A helical minibinder against DsrH

A methionine on a helix of DsrH, a sulfur relay protein from Methanobacterium subterraneum, offered its flexible, nonpolar side chain to two helices of a 76-residue minibinder. Around it lay a hydrophobic patch bordered by charged residues. All structures and binding outcomes described here were computed, and none was measured.

Target sequence: MHIGLILTKSPSESGFKTFIDFAQLYISNNQISIYLVGNGIYGARKNYKNQDLETIFKNSRVHVYGNDLNARGIQDGQIKDGLTVFEHYDNLVMDIMENFDQVVSF

Starting binder sequence: SDEKKEYIKALIESIELLAANVDLKNKSKKKKLKRAASDFIDFVENLFDDDDYDRGIEFLEAFYKRLEKEIKKIES

Backbone model:
């Protein structure tokens, strides 16, 4: 299956751990795409270190919403390598409607 | 604000109504669009936990426009 995971929570929020636990169950047997929006973009920061998250990101397609980075003063050089910054909300909407078999948000 | 919350409620209701009125001839596509609408509304409600109403409205409006397009494809 192609599973879309949408993360809106920062690493300090309980929803972040729920996201980690969920993603770990599915990355080995499914195609995973991750959208980091809202406070979820804090997981994309280079300075945030979490080995489980790194494993999840390496086995997933990861998108970070540029407007939410800009709203929080985070520049492209401050995010982890290998993540795609997207600028238009239609990217996520199109994936949800056309590409994802299941979508879970946190 | 209360005005934004009422607009959000109206947008959500419009999305749910539009998805519910999809042509029954293509039941598989109808089920997919209804699932997508439900999942999208759940996502936007998570944004509201952080009081990000303007972002949520932008996403809801984009989803509504896309849902209309997909329904036209089914009906044509």
């Amino acid at each position: 299956m192609h599973i879309g995971l949408i993360l809106t929570k920062s690493p300090s929020e309980s929803g972040f751990k729920t996201f980690i636990d969920f993603a770990q169950l599915y990355i080995s047997n499914n195609q995973i795409s991750i959208y980091l929006v809202g406070n979820g973009i804090y997981g994309a920061r280079k300075n945030y270190k979490n080995q489980d998250l790194e494993t999840i990101f390496k086995n997933s397609r990861v998108h970070v919403y540029g407007n939410d980075l800009n709203a929080r003063g985070i520049q492209d050089g401050q995010i982890k390598d290998g993540l795609t910054v997207f600028e238009h909300y239609d990217n996520l909407v199109m994936d949800i409607m056309e590409n994802f078999d299941q979508v879970v948000s946190f | 604000s209360d005005e934004k919350k009422e607009y959000i409620k109206a947008l959500i209701e419009s999305i749910e109504l539009l998805a519910a009125n999809v042509d029954l001839k293509n039941k598989s596509k109808k089920k997919k669009l209804k699932r997508a609408a439900s999942d999208f509304i759940d996502f936007v409600e998570n944004l509201f936990d952080d009081d990000d109403y303007d972002r949520g409205i932008e996403f809801l409006e984009a989803f509504y426009k896309r849902l209309e397009k997909e329904i036209k494809k089914i009906e044509s």

Each design was made by mutating the running best, the most favorable binder up to that point.

The A36L variant seemed, in the prediction, to bind less strongly than the starting design. Binder Ala36, on helix 2, had rested against target Met97, whereas the leucine variant could not be placed reliably on the target. The position may have had little room for a larger side chain, and alanine was kept.

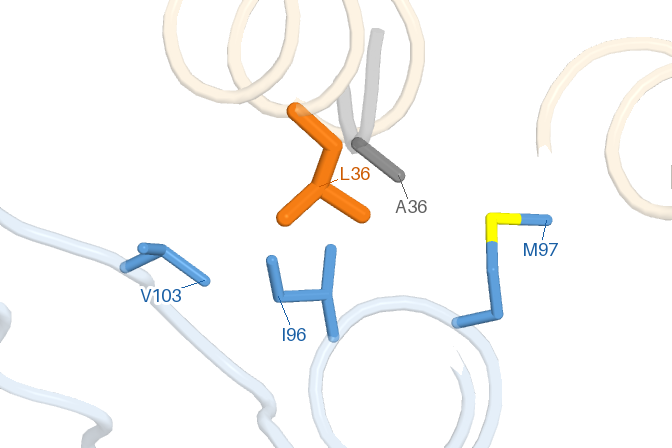
A36L is shown with the old side chain in gray, the new one in orange, and target Ile96, Met97 and Val103 in blue. Dashes in these pictures mark polar contacts in a single prediction; some don't hold up in repeat predictions, and the text doesn't count them.

Against the target, the R55N/E70K form was predicted to perform far better than the running best. On binder helix 3, Arg55 had formed a salt bridge with target Asp68; the shorter Asn55 hydrogen-bonded to Asp68 and Tyr89 and lay against Tyr65 and Tyr89. Binder Glu70 had faced the like charge of target Glu98, and lysine turned that repulsion into a salt bridge. Binder Phe59 also gained contact with target Leu92, and binder Arg66 paired with target Asp90, although helix 2 lost some polar contacts. Either mutation could have driven the gain, and both were carried forward.

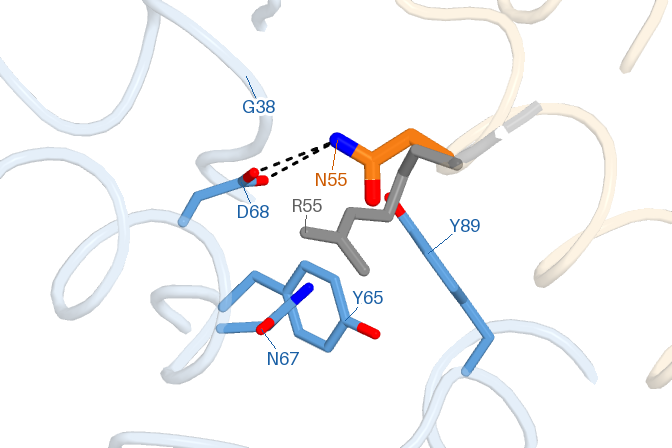
R55N is shown with target Gly38, Tyr65, Asn67, Asp68 and Tyr89.

For A62V, predicted binding was higher. Binder Ala62, on helix 3, had reached only target Tyr89, while valine also met Asp90 and Val93. Its added methyl groups probably filled spare room against the target helix. This design became the running best.

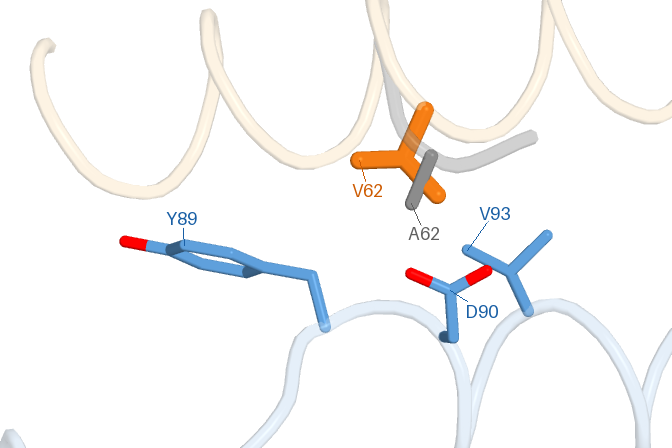
A62V is shown with target Tyr89, Asp90 and Val93.

The modelled F63L/K70Q variant appeared to bind much less strongly than the running best. Binder Phe63 had covered target Val93 and Met97, but leucine only grazed Val93. Binder Gln70 kept the lysine's contact with target Met97 but, being neutral, lost the salt bridge to Glu98. Either loss could have mattered, and new contacts from binder Phe40 and Asn46 evidently did not compensate. Neither mutation was kept.

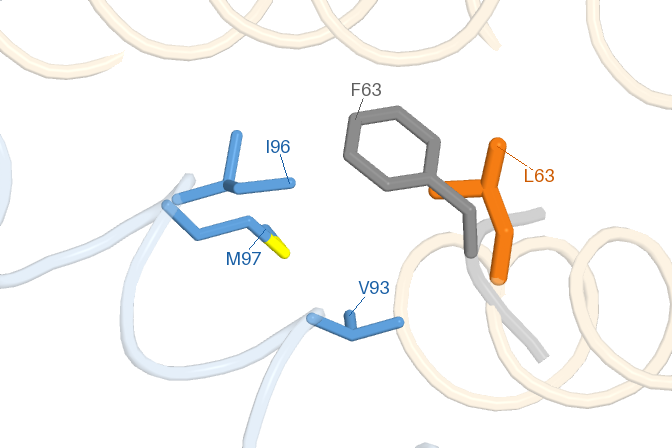
F63L is shown with target Val93, Ile96 and Met97.

The D42S/L47I/V62I form was computed to perform far worse and was discarded. Previously, binder Asp42 had brushed target Ser105, binder Leu47 had touched target Thr8, and binder Val62 had fitted against target Tyr89, Asp90 and Val93. The mutant yielded no dependable bound structure, so the damage could not be traced to a particular mutation.

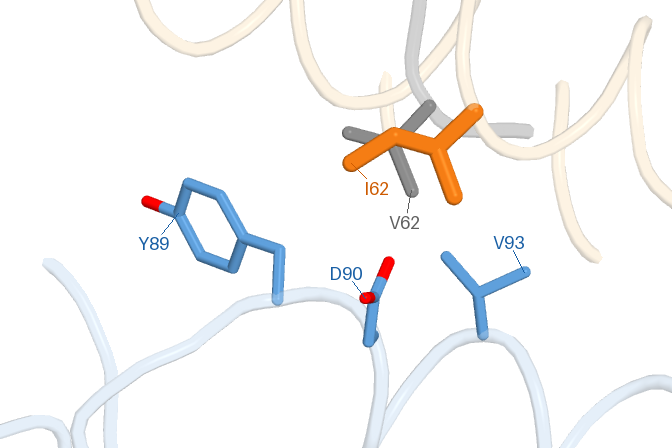
V62I is shown with target Tyr89, Asp90 and Val93.

For D39L/L47I/R66K, expected binding was much lower, and the running best stood. Binder Asp39 had lain against target Val103, and binder Leu47 against target Thr8. Binder Arg66 had combined a salt bridge to target Asp90 with packing along Val93, Met94 and Met97. Lysine preserves the charge but lacks arginine's reach and flat guanidinium group. Whether that mattered was unresolved, since the mutations came together and the new binding arrangement was uncertain.

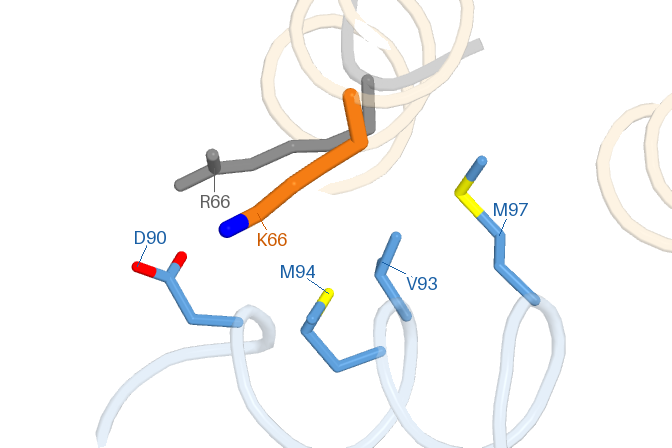
R66K is shown with target Asp90, Val93, Met94 and Met97.

It seemed from the prediction that the L47F variant bound far less strongly. Where binder Leu47 had touched target Thr8, phenylalanine extended to Val37 and Gly38 as well, and binder Phe43 gained contact with target Ser105. These additions did not explain the decline, though the rigid ring may have fitted awkwardly beside the target's loops. Leucine stayed.

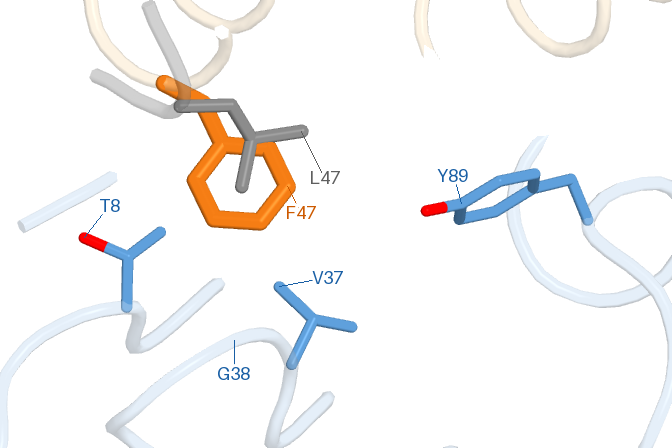
L47F is shown with target Thr8, Val37, Gly38 and Tyr89.

Against the target, the modelled D39F form performed far worse and was set aside. Binder Asp39 had rested on target Val103, and the ring spread further, over Ile6, Ile96, Val104 and Ser105. Meanwhile, binder Phe43, Arg66 and Leu67 lost their respective interactions with target Leu92, Asp90 and Met97. The bulky residue plausibly made its local contacts at the expense of the wider fit.

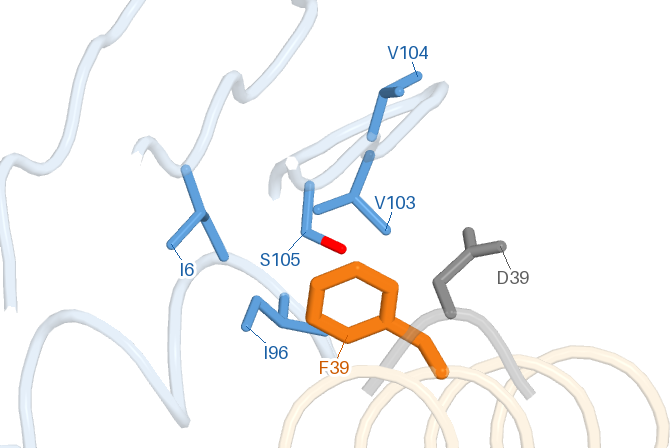
D39F is shown with target Ile6, Ile96, Val103, Val104 and Ser105.

For F40L/L47H, computed binding was much lower, and no trustworthy complex emerged. Binder Phe40 had leaned on target Ile96, and binder Leu47 on target Thr8. Shrinking the first side chain or placing a polar ring at the second could have disturbed the packing, but the effects were not separable. Both mutations were dropped.

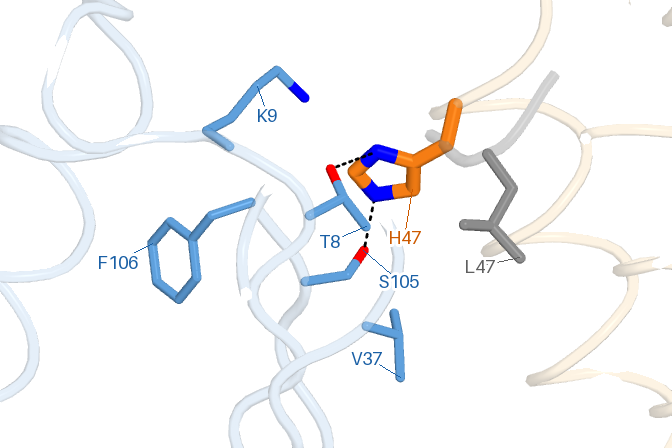
L47H is shown with target Thr8, Lys9, Val37, Ser105 and Phe106.

The L67M variant was predicted to bind about as strongly as the running best. Binder Leu67, on helix 3, had sat against target Met97, which the replacement scarcely reached. Close packing here was apparently dispensable, but with no gain, leucine was retained.

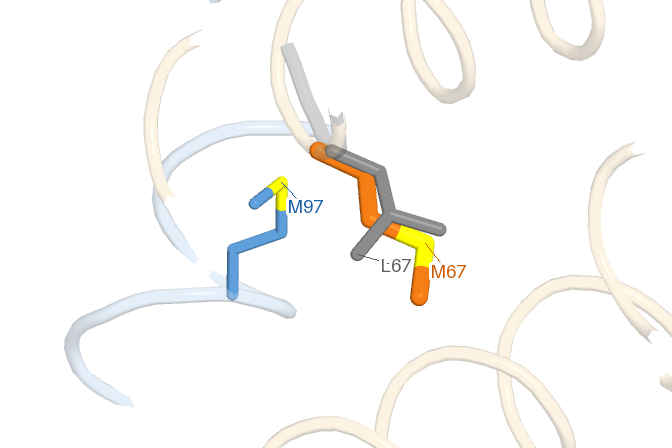
L67M is shown with target Met97.

The Y7K/N46V form performed better in the prediction and became the running best. Binder position 7, on helix 1, made no persistent target contact with either side chain. On helix 2, Asn46 had touched target Thr8 and Phe106, while valine touched Thr8 and Ser105; binder Phe43 lost contact with target Thr8 and Val37. A compact nonpolar residue may have suited this surface better than an amide, although an indirect contribution from Y7K remained possible.

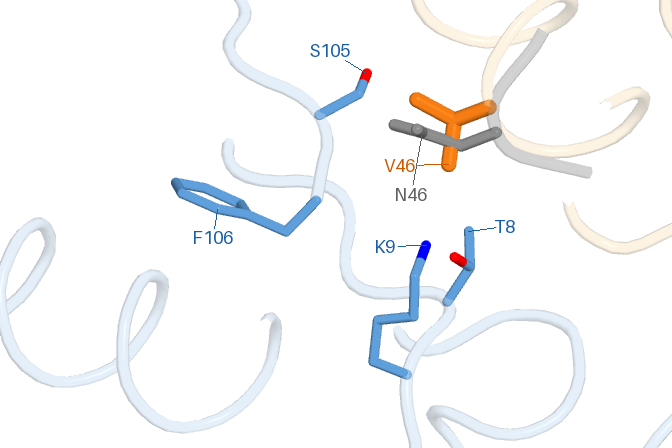
N46V is shown with target Thr8, Lys9, Ser105 and Phe106.

For L67V, predicted binding was much lower, and the mutation was rejected. Binder Val67 only skimmed target Met97, against which leucine had packed. Methionine had loosened the same contact without penalty, so that loss was an insufficient explanation. Valine branches close to the backbone and may have unsettled helix 3 at this position.

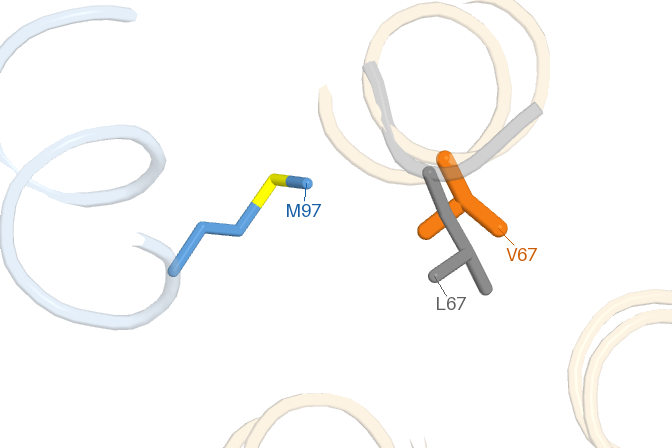
L67V is shown with target Met97.

The modelled A19M/L24I/D52E variant seemed to bind more strongly, and all three mutations were carried forward. Binder positions 19 and 24 had no lasting target contact before or after. In a binder loop, Glu52 remained near the like charge of target Asp68, as aspartate had been, but added a salt bridge to target Arg72. Binder Lys70 also gained packing against target Glu98. The extra reach of glutamate offered a reasonable explanation, though D52E was not tested alone.

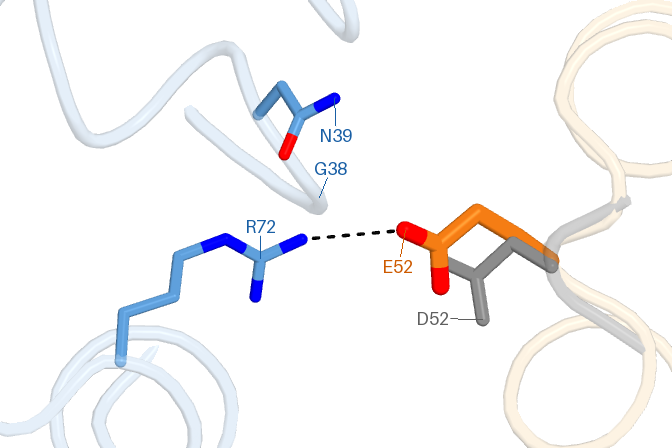
D52E is shown with target Gly38, Asn39 and Arg72.

Against the target, the D54Q/L67A form was expected to perform on a par with the running best, and it was not adopted. Binder position 54 engaged the target steadily in neither form. Binder Ala67 retained only marginal contact with target Met97, and binder Lys70 lost its packing against target Glu98. Tolerance of so small a residue suggested that valine's difficulty at position 67 had been one of shape more than size.

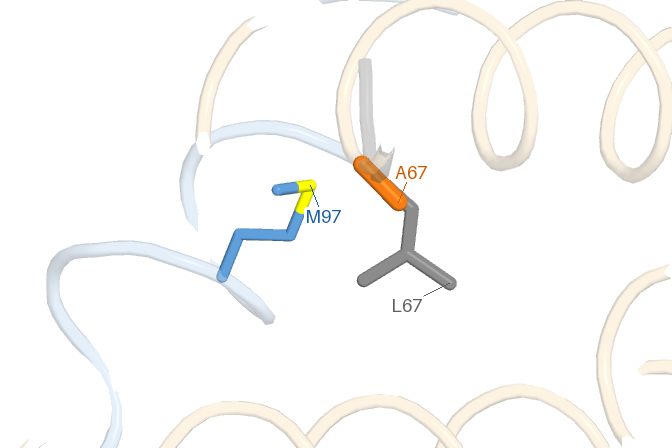
L67A is shown with target Met97.

For R35K/Y64L, computed binding was steady. Binder Arg35 had hardly reached target Asp101, whereas lysine donated a hydrogen bond to its backbone. Binder Asp39, however, lost a hydrogen bond to the backbone of target Val103, perhaps offsetting the gain. Binder position 64 had no consistent target contact either way, and the running best was unchanged.

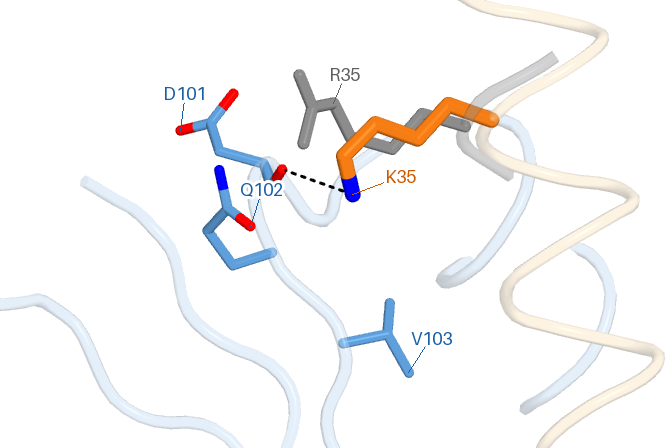
R35K is shown with target Asp101, Gln102 and Val103.

The E58D variant appeared in the model to bind about as strongly as the running best. Binder Glu58 had lain against target Tyr89, and aspartate kept that contact while adding a hydrogen bond. Such a bond can bring little when it merely replaces bonds to water, which may have been the case here. Glutamate was kept.

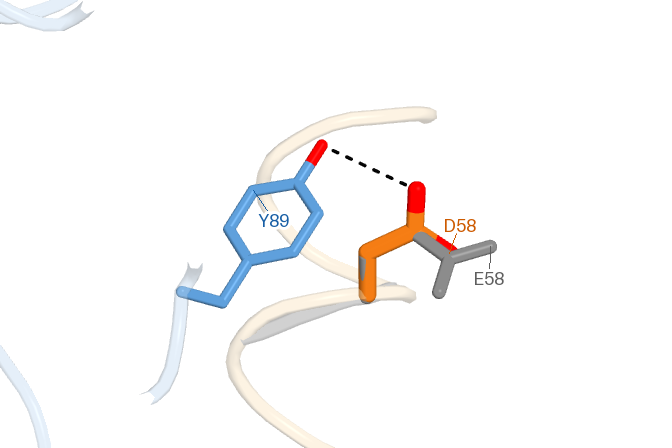
E58D is shown with target Tyr89.

The A36M/L67P form was predicted to perform far worse and was discarded. Binder Ala36 had by then been resting on target Ile96, and methionine met Met97 instead. Binder Pro67 still touched target Met97, but binder Phe63 lost both Val93 and Met97 of the target, while binder Phe40 and Phe43 picked up contacts. Proline lacks the backbone hydrogen-bond donor that a helix uses and may have distorted helix 3; added bulk at position 36 could also have shifted the binder.

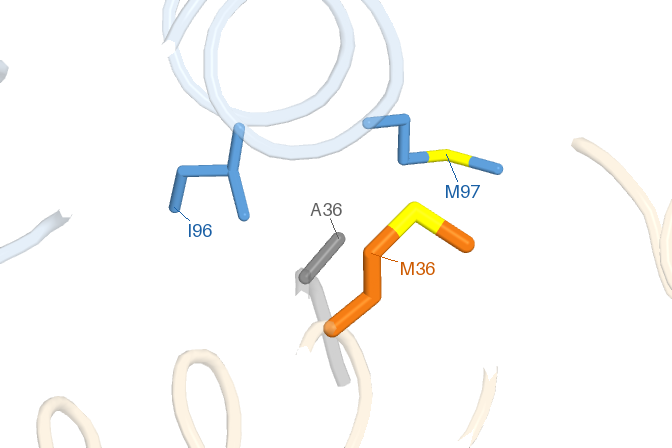
A36M is shown with target Ile96 and Met97.

For E45A/V62A/Y64L, predicted binding was lower, and the mutations were not kept. Binder positions 45 and 64 had no stable target contact in either design. Binder Ala62 only grazed target Tyr89, Asp90 and Val93, where valine had fitted closely. Binder Asn55 lost its hydrogen bond to target Tyr89, although binder Arg35 gained one to the backbone of target Asp101. Since A62V alone had helped, its reversal was the likeliest cause.

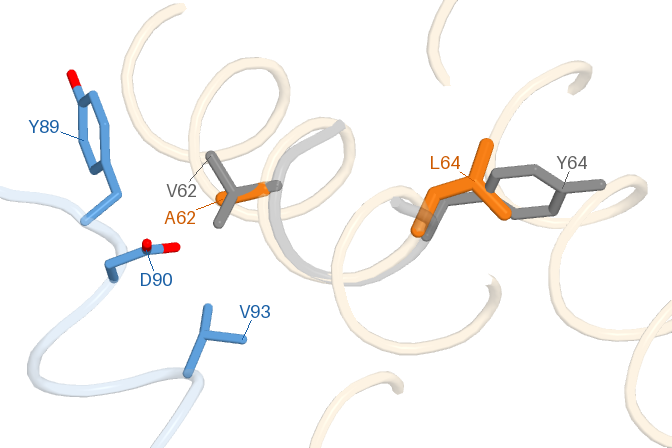
V62A and Y64L are shown with target Tyr89, Asp90 and Val93.

The best design overall carried Y7K/A19M/L24I/N46V/D52E/R55N/A62V/E70K. It was predicted to bind far better than the starting design, with a confidently modelled interface.

Final binder sequence: SDEKKEKIKALIESIELLMANVDIKNKSKKKKLKRAASDFIDFVEVLFDDDEYDNGIEFLEVFYKRLEKKIKKIES

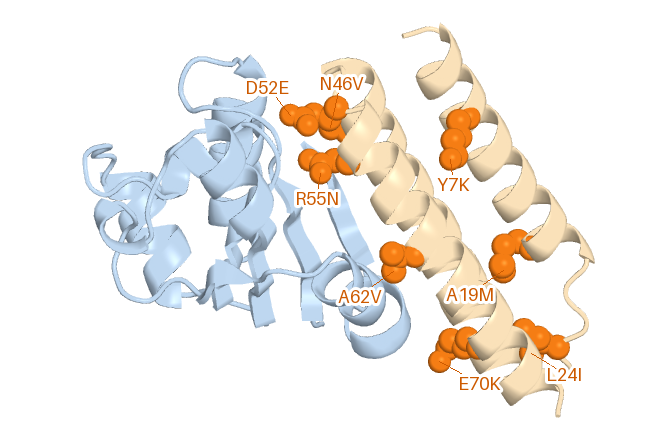
The final complex is shown with the target in pale blue, the binder in pale orange, and side chains that differ from the start as orange spheres.

The predictions favored a binder with a closely fitted nonpolar center. Binder Phe40, Phe43, Phe59 and Phe63 together covered target Ile6, Val37, Tyr89, Leu92, Val93, Ile96 and Met97. Compact binder side chains suited the spaces beside them: alanine at 36, valine at 62 and, with less direct evidence, valine at 46.

Around that center, the favored design matched polar groups and charges. Binder Asn55 hydrogen-bonded to target Asp68 and Tyr89, and binder Asp39 to the backbone of target Val103. Binder Asp50, Glu52, Arg66 and Lys70 paired with target Lys9, Arg72, Asp90 and Glu98, respectively, although the value of each pair was never isolated.

The predictions argued against leucine at binder position 36, phenylalanine at 39 or 47, and valine at 67, where methionine and alanine were tolerated. Proline at 67 and leucine in place of binder Phe40 or Phe63 were suspect, but appeared only alongside other mutations. A modest enlargement was favored where there seemed to be room, whereas the large rings tried singly added local contacts and still lowered predicted binding.